# Nanobody design against a Caudoviricetes dihydrofolate reductase

Target, a dihydrofolate reductase from unclassified Caudoviricetes (possibly one domain of the protein): MRLVVAVSRNDVIGTELNGRHIIPWSLPSDMTRFARLTNGHTMICGRRTYESLPSSFDLGNRDIIVMTRQGRMKSSDPRIRYANSRTDVMEMIQGEEDRTAVIGGSEVYAQFVDDCDEVCITFVQVEVEYGTAYFPSKFLKSNGWTPMLTHIERHVDDEYDTVFQHYKRSS

Starting nanobody (VHH): QVQLQESGGGLVQAGGSLRLSCVASGRTDDIRFMVWFRQAPGKERKFVAAISGDGTMYAESVKGRFTISRDNAKNTVHLQMNSLKPEDTAVYYCHSGGKFFSPHYWGKGTQVTVSS

In silico complex, binder last:
């Protein structure tokens, strides 16, 4: 499985306020990379992360599994499925793990990180003082993770500069 | 596109009060989150307060003194600043956004000066 995440210098991925997951940056370059990294994949995310996607977001050739306590929900779009546990998700994606991407939030990352053999991480060059949701990135310096690629991005429309890293491990 | 306009800054004595306003105009449908930041001369921008729906957050340095609120018009956010200290002297910026892959917007700022 592939894990896709953007973090601040202090490992913040977002702010949870009034039941909503809030993204503390605007990064068009990271949006383009996210689209490339998730193309043809089944995405796994929490309900609050799903609800933070813009209403105009087009899944395209992607599926999404939304983790919620109400995993019995149904959608009229067959690309959208619901699950209430890691076990349910692992059964749903059996034999397709190499085309599955974990996209957050913090609880979903924590549940699936040990099932991932790739971490695609964007380090956003800001400290976010009002963060409440985290991805502790320091484990990538150990535990058999190898940095395969580093890319520094300065994009005119990005709020902050970014450093992208692609990590792999043997599963 | 969204435009943000701050107002209500000025000069005030220590212990005094000011009320800042941030008016959002344009296509405000994508605004999920409004944040006040401040920047003292030669310092980094720092978080002050945030509001989303009825939920609020405050920096520790302003808790109990500052109150963020939203008008019924929903396009205006206020920062009530009480018991002002010289260390509150800064340019105060309004900021909005909050959805994945959506634009964020910044106001031009309003100066607050607290004299001892």
């Amino acid at each position: 499985m592939r894990l896709v995440v953007a973090v601040s210098r202090n490992d913040v991925i977002g702010t949870e306020l009034n039941g909503r997951h809030i993204i503390p940056w605007s990064l068009p370059s990271d949006m383009t990379r996210f689209a490339r990294l998730t193309n043809g994949h089944t995405m796994i995310c929490g309900r609050r992360t799903y609800e933070s996607l813009p209403s105009s977001f087009d899944l395209g050739n992607r599926d999404i599994i939304v983790m919620t306590r109400q995993g019995r929900m149904k959608s009229s779009d067959p690309r959208i499925r619901y699950a209430n546990s890691r076990t349910d998700v692992m059964e749903m994606i059996q034999g397709e793990e190499d085309r599955t991407a974990v996209i957050g939030g913090s609880e979903v990352y924590a549940q699936f990180v040990d099932d991932c053999d790739e971490v695609c991480i964007t380090f956003v060059q800001v400290e976010v003082e009002y963060g409440t949701a985290y991805f502790p990135s320091k484990f990538l310096k150990s535990n058999g993770w190898t940095p395969m690629l580093t890319h520094i991005e300065r994009h005119v429309d990005d709020e902050y500069d970014t450093v992208f890293q692609h990590y792999k491990r043997s599963s | 596109q969204v435009q943000l306009q701050e107002s209500g800054g000025g000069l005030v004595q220590a212990g005094g009060s000011l009320r800042l306003s941030c008016v959002a105009s344009g296509r405000t449908d994508d605004i999920r989150f409004m944040v006040w930041f401040r920047q003292a001369p030669g310092k980094e921008r720092k978080f002050v307060a945030a509001i989303s729906g009825d939920g609020t957050m405050y920096a520790e340095s302003v808790k109990g003194r500052f109150t963020i609120s939203r008008d019924n018009a929903k396009n205006t956010v206020h920062l009530q600043m009480n018991s002002l200290k010289p260390e509150d002297t800064a340019v105060y910026y309004c900021h909005s956004g909050g959805k994945f892959f959506s634009p964020h917007y910044w106001g031009k700022g309003t100066q607050v000066t607290v004299s001892s």

## The site

The site takes in the target's stretch from Thr15 to Ser26, helix residues Met31 and Phe34, the segment around Ser52, Leu53 and Pro54, and loops bearing Glu129, Tyr130 and Glu159. In the starting design, CDR1 lies against target Arg20 and Ile22, and CDR2 against Thr15, Leu17 and Tyr130. CDR3 reaches Ile23 to Ser26, the helix pair and residues 52 to 54, while the framework meets Glu129, Tyr130 and Glu159.

Numbering is sequential along each chain and follows no antibody scheme. All structures and binding effects here are computed, and none is measured. Each step mutates the current lead, initially the starting design, and is compared with it.

## The CDR2 turn and the tip of CDR3

Step 1. For the G55L variant, the predicted strength of binding shrinks sharply. Binder Gly55, in CDR2, only grazes target Leu17 and Asn18, and with leucine there the complex cannot be placed reliably. The turn may need glycine's backbone freedom or lack room for a side chain. The mutation is dropped.

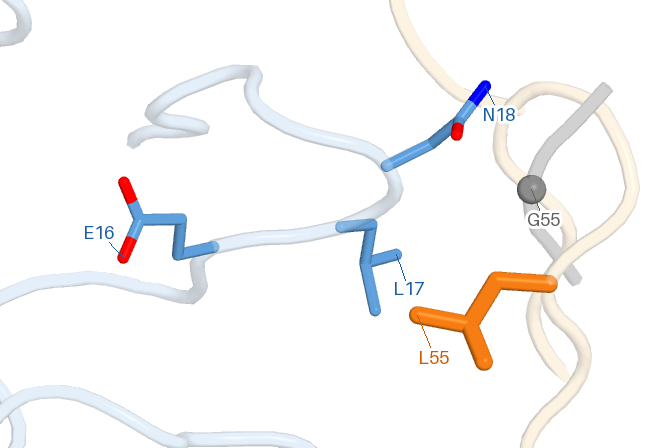
G55L near target Glu16, Leu17 and Asn18, with the old side chain gray, the new one orange and target residues blue. Here and below, any dashes link polar atoms that lie close in one sampled model; some don't hold up in repeat predictions, and the text doesn't count them.

Step 2. Binding to the target under D54Y is predicted to be severely impaired. Binder Asp54 makes only marginal contact with target Asn18, and the tyrosine variant has no dependable binding mode. Aspartate often stabilizes tight turns, a role that a bulky ring may be unable to fill. Asp54 stays.

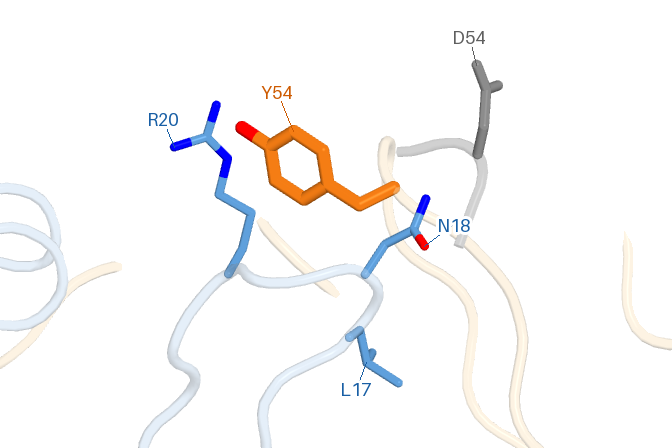
D54Y beside target Leu17, Asn18 and Arg20.

Step 3. Variant F100G, modelled against the target, shows essentially no change in affinity. In CDR3, Phe100 packs against target Ile23, Ser52 and Leu53 and forms a backbone-to-backbone hydrogen bond with that serine. Glycine loses the packing but keeps the bond, and binder Arg32 is no longer close to the like charge of target Arg20. The ring appears dispensable, although the eased repulsion could mask a cost. The current lead is unchanged.

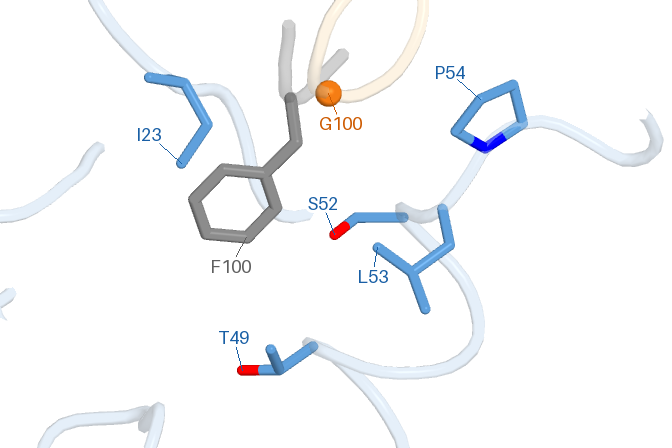
F100G among target Ile23, Thr49, Ser52, Leu53 and Pro54.

Step 4. All told, the G53Y variant is expected to bind the target far more weakly. Binder Gly53 just brushes target Asn18, and tyrosine leaves no trustworthy model of the complex. As with its two neighbours, a large side chain may crowd the target or distort the CDR2 turn. Gly53 stays.

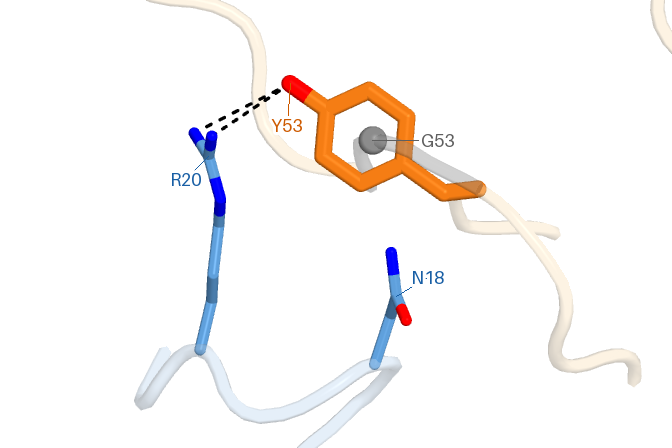
G53Y next to target Asn18 and Arg20.

Step 5. Following F101T, the target is predicted to be bound much worse than by the current lead. Binder Phe101, in CDR3, rests on target Met31 and Phe34, and the threonine variant finds no convincing placement. A short, partly polar side chain probably cannot cover this hydrophobic helix surface as a ring does. The mutation is discarded.

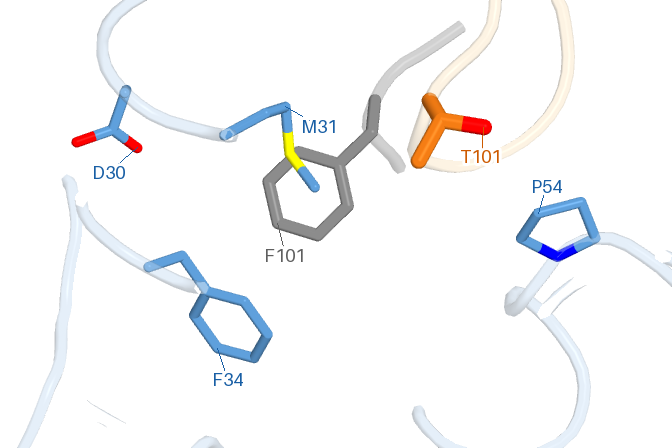
F101T with target Asp30, Met31, Phe34 and Pro54.

Step 6. For the F33L/F101K variant, computed binding strength falls steeply. Two aromatic contacts are replaced together: CDR1 Phe33 on target Ile22, and Phe101 on target Met31 and Phe34. No reliable complex emerges. Lysine's charge seems ill suited to the helix patch, but the cost cannot be divided between the mutations, and neither is kept.

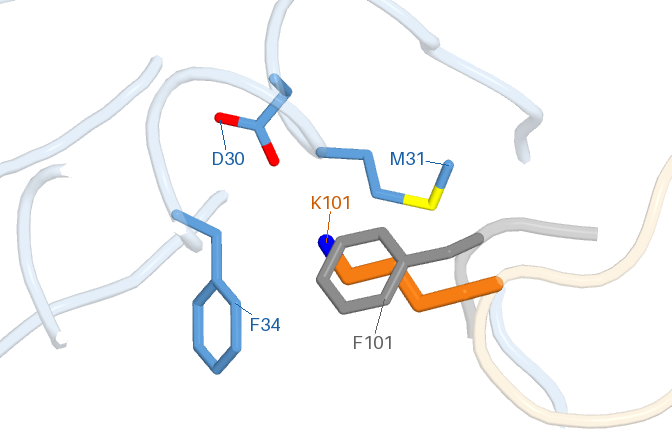
F101K near target Asp30, Met31 and Phe34.

Step 7. Binding to the target under F100M is predicted to improve. Methionine keeps the binder's packing on target Ile23 and Leu53 and the backbone hydrogen bond to target Ser52, while giving up packing on that serine. A flexible hydrophobic chain may fit here more easily than a rigid ring, which would also explain why glycine costs nothing, but no new contact accounts for the gain. This variant becomes the current lead.

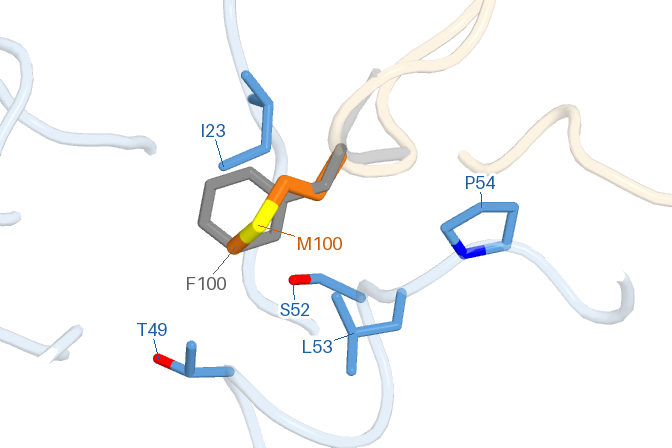
F100M among target Ile23, Thr49, Ser52, Leu53 and Pro54.

## Along CDR3 and around CDR2

Step 8. Variant S102E, modelled against the target, gains affinity. Binder Ser102 hydrogen-bonds through its backbone to target Ser26. Glutamate preserves that bond and adds packing on target Pro54. Binder Lys99 also picks up target Leu53 and Pro54, while Arg32 loses a hydrogen bond to the backbone of target Glu51. No salt bridge appears, so the benefit may come from CDR3 sitting more snugly around Pro54. S102E joins the current lead.

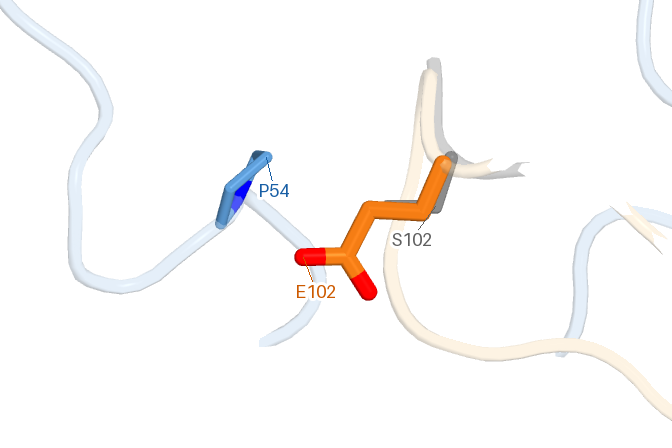
S102E beside target Pro54.

Step 9. All told, the H104L variant binds the target far more weakly in the prediction. Binder His104 hydrogen-bonds to target Glu159 and to the backbone of Ile23 and Trp25, and packs against Pro24, Trp25, Ser26 and Glu159. Leucine retains only the packing on Trp25 and Ser26. Its side chain cannot form hydrogen bonds, so the loss of this polar network is the likely cause. His104 stays.

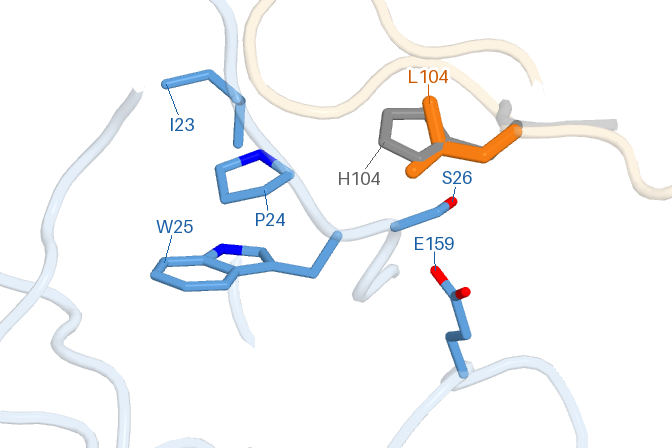
H104L with target Ile23, Pro24, Trp25, Ser26 and Glu159.

Step 10. Following S52D, the target is expected to be bound about as well as by the current lead. The binder's Ser52, in CDR2, packs on target Leu17. Aspartate adds packing on target Arg20 and Ile22, a salt bridge with Arg20 and a backbone hydrogen bond to Asn18. Meanwhile binder Val35 loses target Tyr130, and Lys99 loses target Ser52 and Leu53. Those losses, or the cost of partly burying a charge, may cancel the additions. The mutation is not adopted.

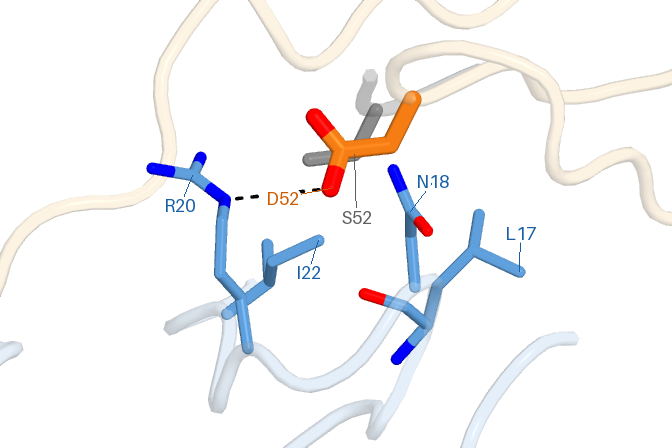
S52D facing target Leu17, Asn18, Arg20 and Ile22.

Step 11. For the F101S variant, the modelled strength of binding shrinks greatly. Serine still touches target Met31 but no longer reaches Phe34. Binder Val35 also loses its packing on target Tyr130, and His104 its packing on target Glu159. The Phe101 ring therefore seems to help seat the wider interface, and it is retained.

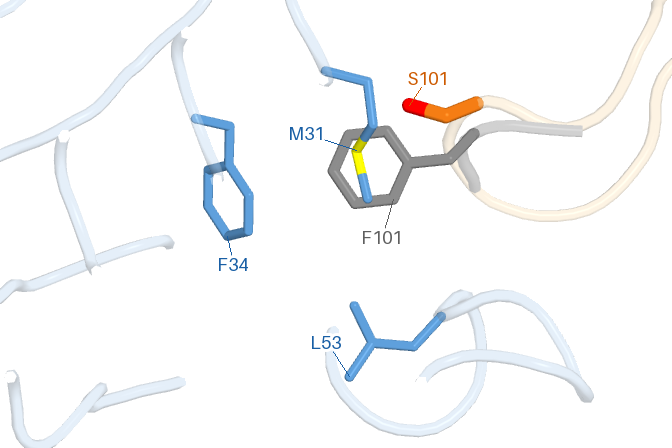
F101S near target Met31, Phe34 and Leu53.

Step 12. Binding to the target under G53A/F101I is computed to be heavily impaired. In the current lead, Gly53 skims target Asn18 and Arg20, and Phe101 lies on Met31 and Phe34. The double mutant cannot be positioned with confidence. Both sites have proved sensitive, so either a methyl group in the turn or a branched chain in place of the ring could be responsible. Both mutations are dropped.

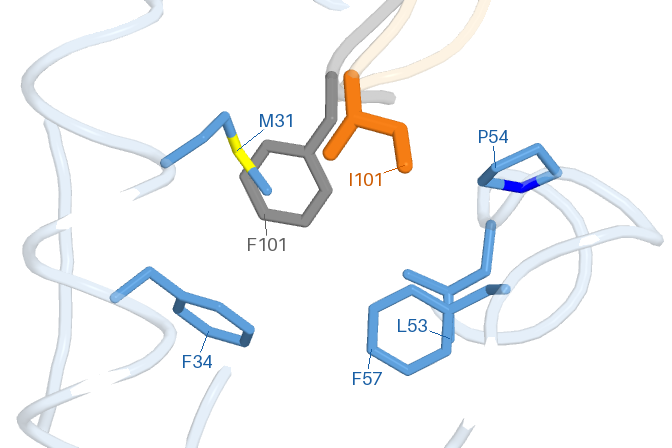
F101I with target Met31, Phe34, Leu53, Pro54 and Phe57.

Step 13. Variant K99H/E102S, set against the target, shows no real change in predicted affinity. At binder position 99, histidine keeps lysine's packing on target Leu53 and Pro54 but loses target Ser52, which Met100 picks up. Back at serine, position 102 lets go of target Pro54 and only grazes Ser26. Since glutamate helps in step 8, His99 may be compensating for its removal, but the pair does not establish this. Lys99 and Glu102 remain.

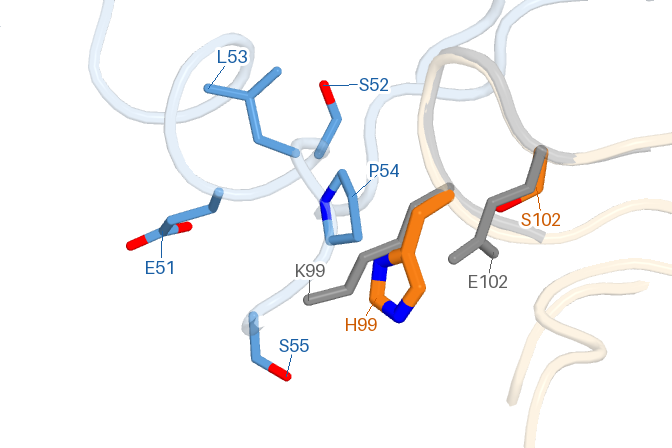
K99H/E102S along target Glu51, Ser52, Leu53, Pro54 and Ser55.

Step 14. All told, the S52A variant is predicted to bind the target more strongly. Alanine keeps the CDR2 contact with target Leu17 and gains a backbone hydrogen bond to Asn18. Aspartate makes that bond too without a net benefit, so the difference may be that a small nonpolar group suits Leu17 and leaves other contacts undisturbed. S52A is carried into the current lead.

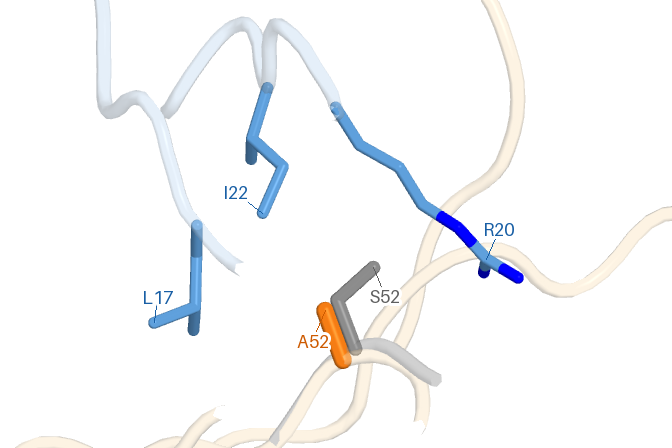
S52A facing target Leu17, Arg20 and Ile22.

## CDR1 and the base and tip of CDR3

Step 15. Following D30S/R32L, the target is expected to be bound better than by the current lead. Binder position 30 has no persistent target contact as either residue. At position 32, arginine's backbone hydrogen bond to target Arg20 gives way to leucine packing on that residue, and binder Met100 gains packing on target Ser52. Removing a positive charge near Arg20 is a plausible benefit, but neither mutation is tested alone. Both are carried forward.

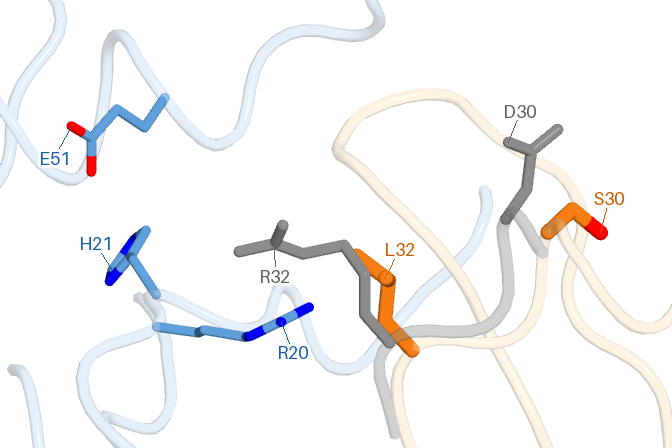
D30S/R32L near target Arg20, His21 and Glu51.

Step 16. For the H95S variant, the expected strength of binding drops sharply. Binder His95, at the base of CDR3, makes only slight contact with target Glu159. Serine has no lasting contact, and the nanobody adopts a different pose. So faint an interaction hardly explains the loss, and the histidine may instead support the shape of CDR3. It stays.

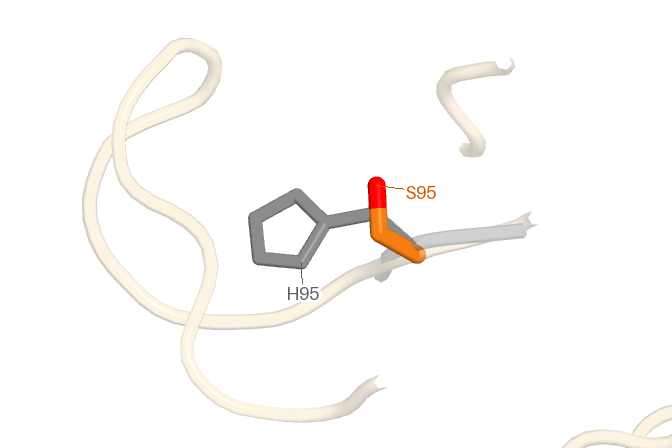
H95S with the old binder laid onto the new pose and no target residue close enough to be drawn.

Step 17. Binding to the target under F101D is predicted to be badly impaired. Aspartate leaves target Met31 and Phe34 for Pro54, and binder Met100 takes up contact with Met31. Binder Lys99 loses target Ser52, Glu102 loses target Pro54, and His104 loses its hydrogen bond to the target's Ile23 backbone. The charge appears to avoid the hydrophobic patch and pull CDR3 out of place. Phe101 is kept.

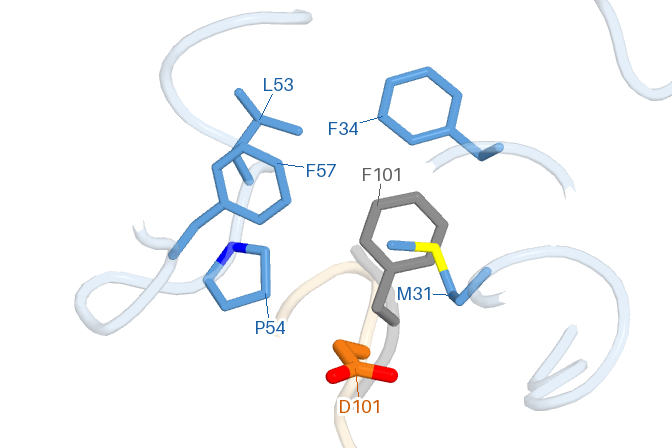
F101D among target Met31, Phe34, Leu53, Pro54 and Phe57.

## The whole interface

The best design overall comes from step 15 and carries D30S/R32L/S52A/F100M/S102E. Its interface is modelled with confidence, and its predicted binding is far better than that of the starting design.

Final sequence: QVQLQESGGGLVQAGGSLRLSCVASGRTDSILFMVWFRQAPGKERKFVAAIAGDGTMYAESVKGRFTISRDNAKNTVHLQMNSLKPEDTAVYYCHSGGKMFEPHYWGKGTQVTVSS

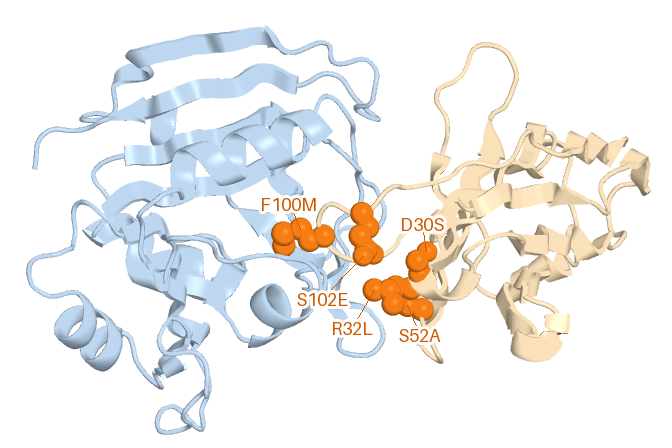
The final complex, with the target pale blue, the binder pale orange and side chains that differ from the start as orange spheres.

## What the target wants from a binder

The predictions favor an interface anchored by two CDR3 side chains: phenylalanine at 101 on target Met31 and Phe34, and histidine at 104, bonded to target Glu159 and the Ile23 and Trp25 backbone. Small polar or acidic residues at 101 and leucine at 104 are best avoided. His95 is also worth keeping, despite its minimal contact.

Around these anchors, the models prefer flexible, hydrophobic methionine at 100, with its backbone bonded to target Ser52. Lys99 and Glu102 pack around target Pro54, though His99 with Ser102 does about as well. In CDR2 they favor a small nonpolar residue at 52 against target Leu17, where a salt-bridging aspartate brings no net gain, and disfavor bulky replacements in the Gly53, Asp54 and Gly55 turn. In CDR1 they favor the uncharged pair Ser30 and Leu32, with the leucine against target Arg20.

The rest of the modelled interface is largely hydrophobic. Binder Phe33 lies on target Ile22, and Val35, Phe37, Phe47 and Met57 gather around target Tyr130, while Phe47's backbone bonds to target Glu129 and Trp106 to target Glu159. None of these binder residues is mutated alone, so their individual importance remains untested.